# Side-chain swaps in a minibinder against an ArsR family regulator

The target was an ArsR family transcriptional regulator from Nitrososphaerota, possibly a single domain of it.

Target sequence: MLLQANAVFERMQENILSDEITRLFKEKDFIELNECWLLINHRETMKRILRCYGDQVKREILTTVSETPMTISKIIEKTGFPTSTIYREVDELVADGLLFRSGYSKSAKKTAVKLMALIQNMKVEIDGNHISVLVKTNNAYNDVFGI

Starting binder sequence: SEQEEIRNQLLQNINQLHAILMELFFGEPDYEELSALMQAILDEFEAATDDPEGKKLVAAFKKAAKKLEEEPSEAAKKAISDAYKALKRWVLRQ

Folding the sequences together gives this model.
């Protein structure tokens, strides 16, 4: 039983953002906000978020699907980037845990997966050497995990 | 301390369950595989605590996982989400 579990957990270990969200609840270090904003305290998670949102192509993809799930074909249409670019960037964003599957769209030939950004909104504050990253997770995530 | 070590173990189990729920709701789930993983993690969780409320929450979670495996549905997935939230809330109060 646990031998099969190891293979699944190895597949999931690339989703380090979920670990940081769990760590925030362990530490009970929340910024008390009316809209349930979370402070990211884990340095590696913070770096990954900032790296992804600092990349123009990645940021445009994430922004496009921040409130509404979309298929890759719709993302290509909305962003205007080349097809090969979108496929590559989506794969990287899913591996980084910032983009996830949220629903399906039926087409003439097959069902296409819809994608949605984990983070709905983000705030970054830089004060000297200190960087603070606050995130508001999307509603689909919040419905499951109760943030 | 021993209490701190127990709490850290329980939080690790919560983190493992979180990863499973990410796969269940937003990934490509294999319901039998994920149910087996949840059961194993919940067994470890149950063994780490003597608190009756914790054991009760684990039992409810295990029942939801078994139902998901037997009859996958949106209701079964919702029951797992609810069980996760209740268990996590209990752990954070420890």

All structures and changes in binding described here came from prediction, not measurement.

## 1. His18→Tyr

With His18→Tyr in the binder's first helix, the variant was predicted to bind far more weakly, and no reliable complex emerged. His18 had hydrogen-bonded to target Tyr141 and lain against Tyr141 and Phe145. Tyrosine is longer and places its polar group differently, so it probably could not reproduce that fit.

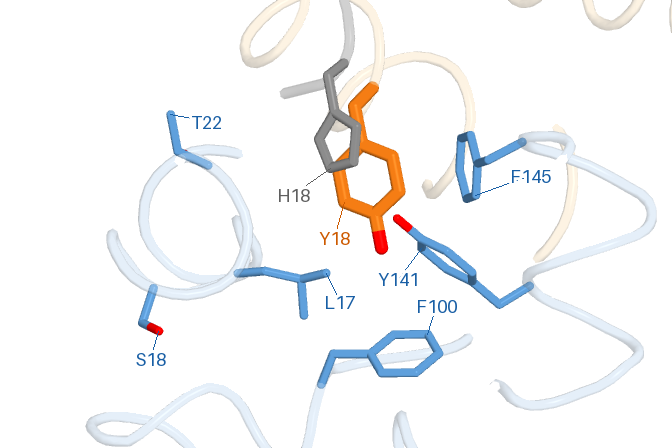
Binder His18→Tyr near target Ser18, Tyr141 and Phe145, with the old side chain gray, the new one orange and target residues blue. Each close-up shows one of several predicted models, with close polar atoms joined by dashes; only those that persist from model to model count as bonds in the text.

## 2. Ala36→Leu

Ala36→Leu, in the second helix, left predicted affinity about the same. Leucine touched target Met1, as alanine had, and a salt bridge appeared between binder Glu33 and target Arg11. Extra bulk against the target's chain end seemed to offer little, and the starting design remained the best so far.

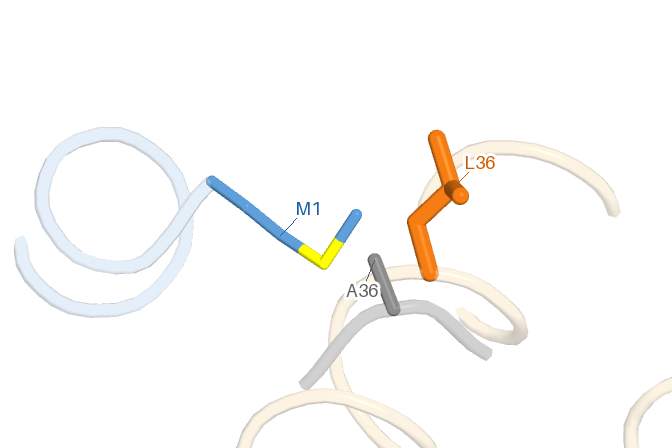
Binder Ala36→Leu beside target Met1.

## 3. Phe26→Val

The first-helix swap Phe26→Val was computed to be highly unfavorable, leaving the binder without a dependable placement. The phenyl ring had rested on target Phe100, Ala140 and Val144, a nonpolar patch where a strand meets a helix. Valine was likely too short to span it.

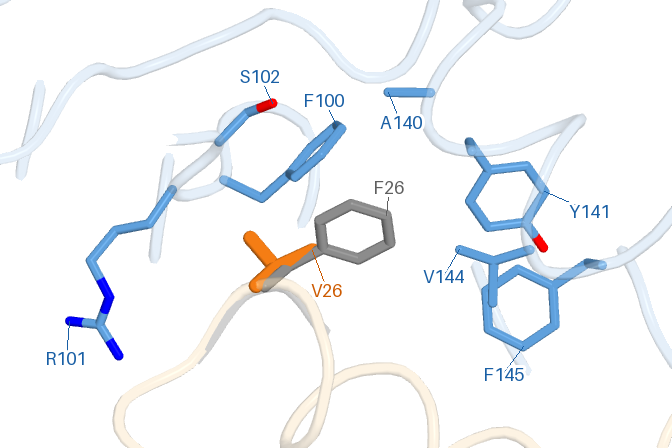
Binder Phe26→Val laid onto the earlier pose, near target Phe100, Ala140 and Val144.

## 4. Leu11→Trp

Leu11→Trp, in the first helix, was predicted to strengthen binding. Leucine had made no lasting contact, whereas tryptophan reached target Phe25 and Lys26. Its broad ring suits both an aromatic neighbor and the hydrocarbon stretch of a lysine, which may explain the gain.

Binder Ala19 also met target Phe9, and binder Arg7 gained a hydrogen bond to the backbone of target Lys26, though it came close to the similarly charged Lys28. This variant became the best design so far.

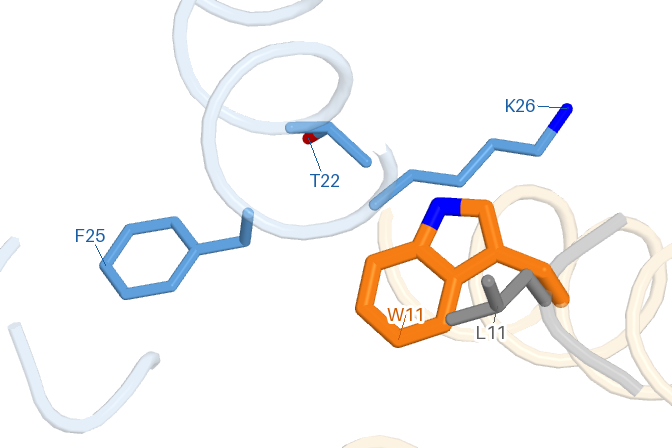
Binder Leu11→Trp with target Thr22, Phe25 and Lys26.

## 5. Ala19→Arg

Predicted affinity was higher with Ala19→Arg, also in the first helix. Alanine had simply touched target Phe9. Arginine kept that contact, hydrogen-bonded to the Phe9 backbone and formed a salt bridge with Glu14 in a target loop. A long side chain with a positive tip appeared well matched to a nonpolar surface bordered by oxygen atoms. The swap was carried forward alongside Trp11.

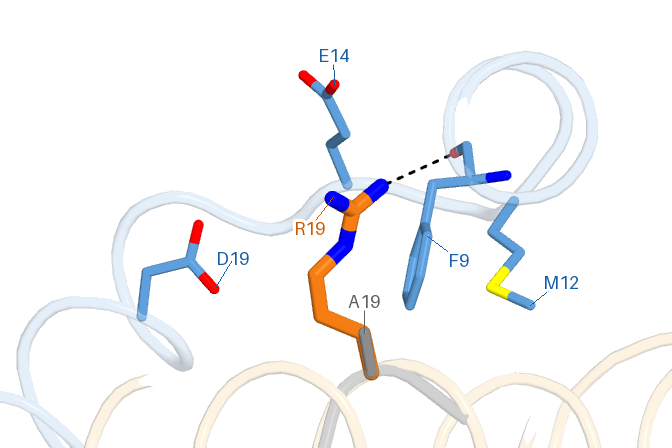
Binder Ala19→Arg with target Phe9, Met12, Glu14 and Asp19.

## 6. Asn15→Phe

The variant carrying Asn15→Phe was predicted to bind more tightly. In the best design so far, this first-helix asparagine only grazed target Thr22. Phenylalanine lay against both Thr22 and Arg23, and binder Arg19 now also packed against target Glu14. The ring probably covered the nonpolar portions of these polar target side chains better than asparagine could. Phe15 joined Trp11 and Arg19 in the best design so far.

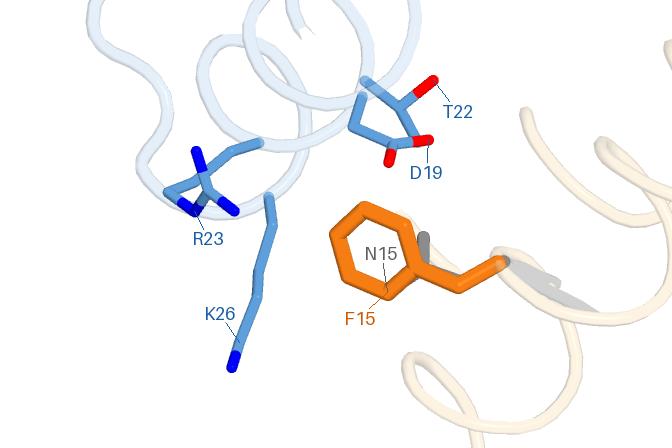
Binder Asn15→Phe with target Asp19, Thr22, Arg23 and Lys26.

## 7. Ala40→Glu

Ala40→Glu, in the second helix, made no appreciable difference to predicted affinity. Alanine had no persistent target contact, and glutamate merely brushed target Ala5. The new charge found no partner on the target, and the swap was not retained.

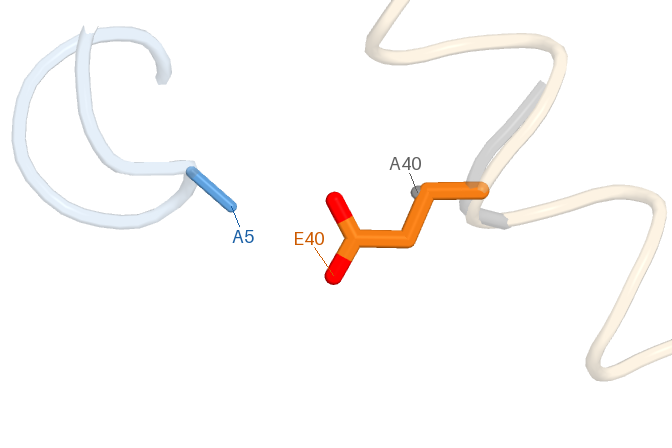
Binder Ala40→Glu near target Ala5.

## 8. Ala36→Asp

Predicted binding was essentially unchanged by Ala36→Asp. In the best design so far, Ala36 no longer held a contact with the target, and aspartate made none either. Together with the earlier leucine variant, this suggested a tolerant position at the interface's edge. Alanine stayed.

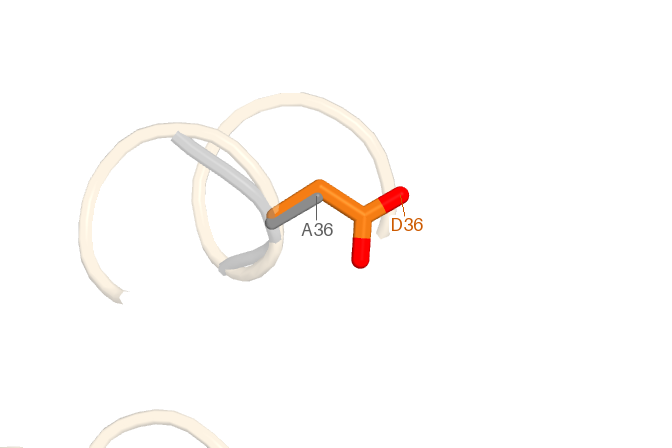
Binder Ala36→Asp, with no target residue close enough to be drawn.

## 9. Leu34→Asp

The second-helix swap Leu34→Asp was computed to be roughly neutral. It traded a glancing contact with target Met12 for a salt bridge with target Arg11, while binder Glu23 gained a hydrogen bond to the backbone of target Gln13. These bonds may only have repaid the cost of displacing water from the charged groups. The swap was not adopted.

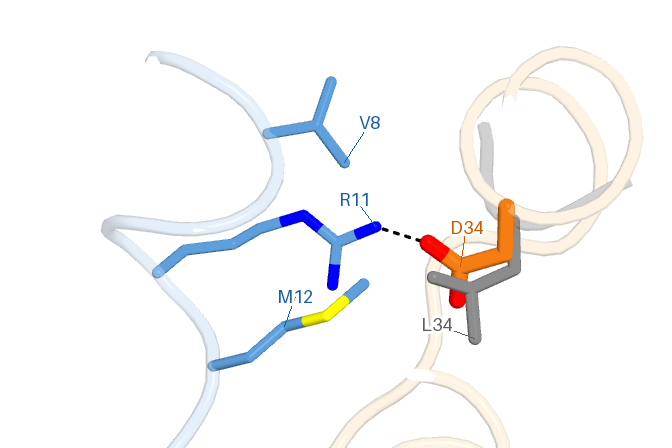
Binder Leu34→Asp with target Val8, Arg11 and Met12.

## 10. Phe26→His

Phe26→His was predicted to weaken binding greatly, and the complex could not be modelled with confidence. In the best design so far, Phe26 sat against target Phe100, Ser102, Ala140 and Val144, with a backbone-to-backbone hydrogen bond to Gly103. Histidine is aromatic but smaller and more polar, so a ring alone was apparently not enough for this mostly nonpolar site.

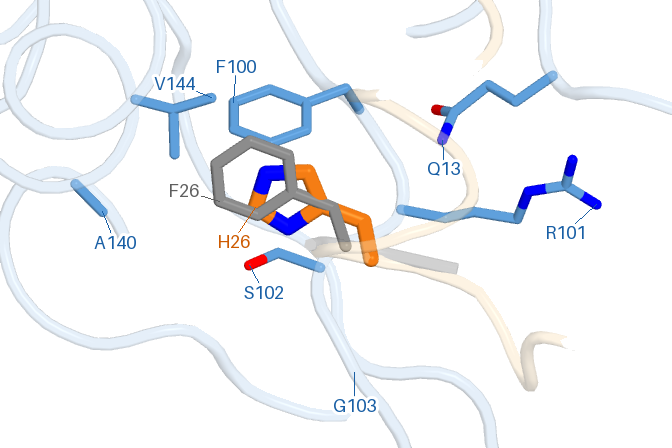
Binder Phe26→His laid onto the earlier pose, near target Phe100, Ser102, Gly103, Ala140 and Val144.

## 11. Met22→Pro

Predicted affinity was far lower with Met22→Pro in the first helix. Methionine had nestled among target Phe100, Tyr141 and Phe145, but proline reached only Phe145. The binder shifted, separating its Ile20 from target Met12, its Leu21 from Val144 and its Glu33 from Val8. Proline is short and lacks the backbone NH that a helix uses for hydrogen bonding, so lost packing and helix distortion could both have contributed.

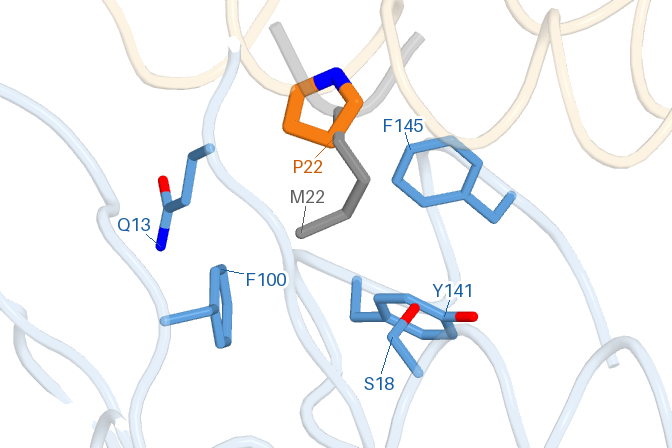
Binder Met22→Pro with target Phe100, Tyr141 and Phe145.

## 12. Ser81→Asn

Ser81→Asn, in the fourth helix, was computed to be strongly unfavorable. Serine had hydrogen-bonded to the backbone of target Asp143 and Val144. Asparagine kept the Asp143 bond and still touched Val144, but lost the bond to it. Binder His18 also stopped packing against target Tyr141, as did binder Lys85 against Phe145 and Gly146. The larger amide may have pushed the end of this target helix out of its close fit.

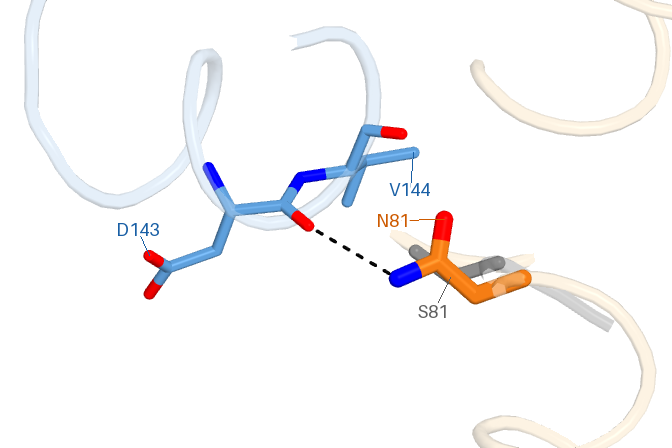
Binder Ser81→Asn with target Asp143 and Val144.

## 13. Trp11→Leu

Restoring the original residue with Trp11→Leu gave a variant predicted to bind more weakly. Packing against target Phe25 and Lys26 disappeared, along with binder Arg7's bond to the Lys26 backbone and its proximity to Lys28. Tryptophan's reach thus still seemed useful with Phe15 and Arg19 present, and Trp11 was kept.

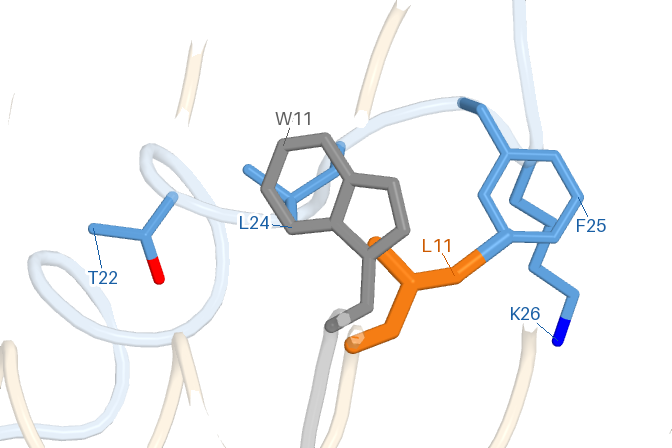
Binder Trp11→Leu with target Thr22, Phe25 and Lys26.

## 14. Lys85→Asp

With Lys85→Asp in the fourth helix, predicted affinity was much lower and the binder's position became uncertain. Lysine had hydrogen-bonded to the backbone of target Asp143 and stretched along Phe145 and Gly146. Aspartate is too short to follow that path and cannot donate the same bond. Its negative charge may also have been repelled by Asp143 and the carbonyl oxygens at the helix end.

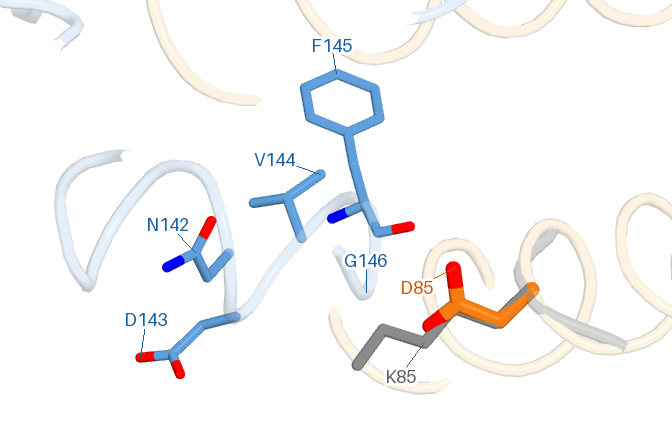
Binder Lys85→Asp laid onto the earlier pose, near target Asp143, Phe145 and Gly146.

## 15. Phe26→Leu

Phe26→Leu was predicted to weaken binding sharply. Leucine preserved the contact with target Phe100 and the backbone bond to Gly103, but no longer reached Ser102, Ala140 or Val144. Binder Arg19 lost its packing and salt bridge with target Glu14, and binder Met22 left Phe100, although binder Arg89 gained a bond to the backbone of target Ile147. Taken with valine and histidine, this suggested that the site needed a side chain both large and nonpolar.

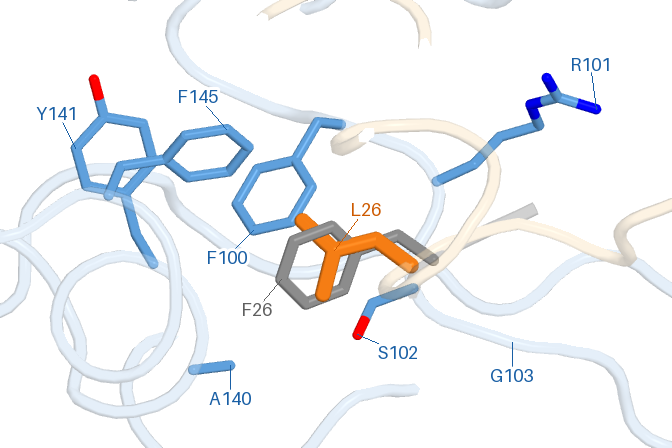
Binder Phe26→Leu with target Phe100, Ser102, Gly103 and Ala140.

## 16. Leu34→Phe

Leu34→Phe neither raised nor lowered predicted affinity noticeably. The ring made fuller contact with target Met12 than leucine had, and binder Glu23 again bonded to the backbone of target Gln13. The contacts did not explain the lack of gain, though the similar result with aspartate suggested that little depended on this position. Leu34 remained.

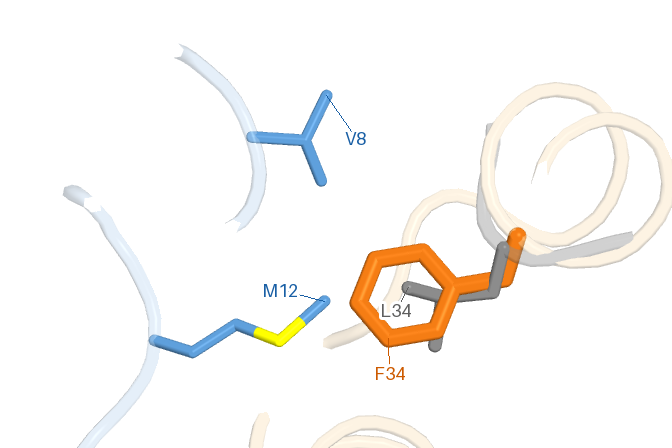
Binder Leu34→Phe with target Val8 and Met12.

## The final design

The best design overall was variant 6, carrying Leu11→Trp/Asn15→Phe/Ala19→Arg. It was predicted to bind far more tightly than the starting design, and its interface was modelled with confidence.

Final binder sequence: SEQEEIRNQLWQNIFQLHRILMELFFGEPDYEELSALMQAILDEFEAATDDPEGKKLVAAFKKAAKKLEEEPSEAAKKAISDAYKALKRWVLRQ

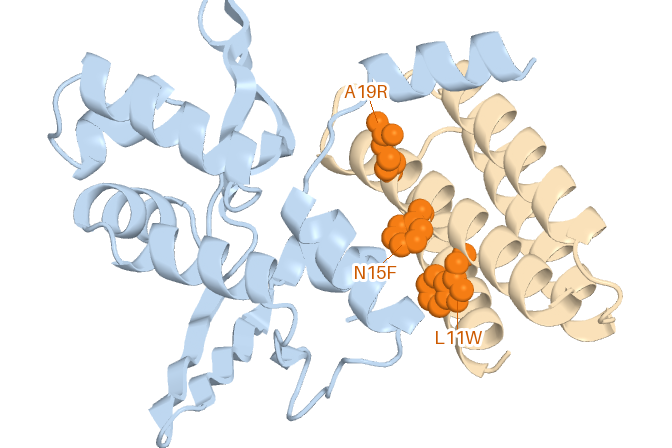
The whole final complex, with the target pale blue, the binder pale orange and side chains that differ from the start as orange spheres.

## What this target wants from a binder

The predictions favored preserving a close fit around target Phe100 and the helix from Ala140 to Phe145. On the binder, that meant a large nonpolar ring at position 26, a flexible, helix-compatible methionine at 22 and a compact hydrogen-bonding histidine at 18. At the end of that target helix, they favored a small hydroxyl at binder position 81 and a long, positive hydrogen-bond donor at 85. Binder Leu21, Phe25 and Tyr84 also covered this region, and Ile20, Leu37 and Ile41 met target Phe9, but none of these was varied.

The predicted gains came from extending the reach of the binder's first helix: tryptophan at 11 toward target Phe25 and Lys26, phenylalanine at 15 over Thr22 and Arg23, and arginine at 19 between Phe9 and Glu14.

The predictions argued against smaller or more polar residues at binder position 26, proline at 22, tyrosine at 18, asparagine at 81 and aspartate at 85. Swaps at 34, 36 and 40 barely moved predicted affinity, even when they added a salt bridge or more packing.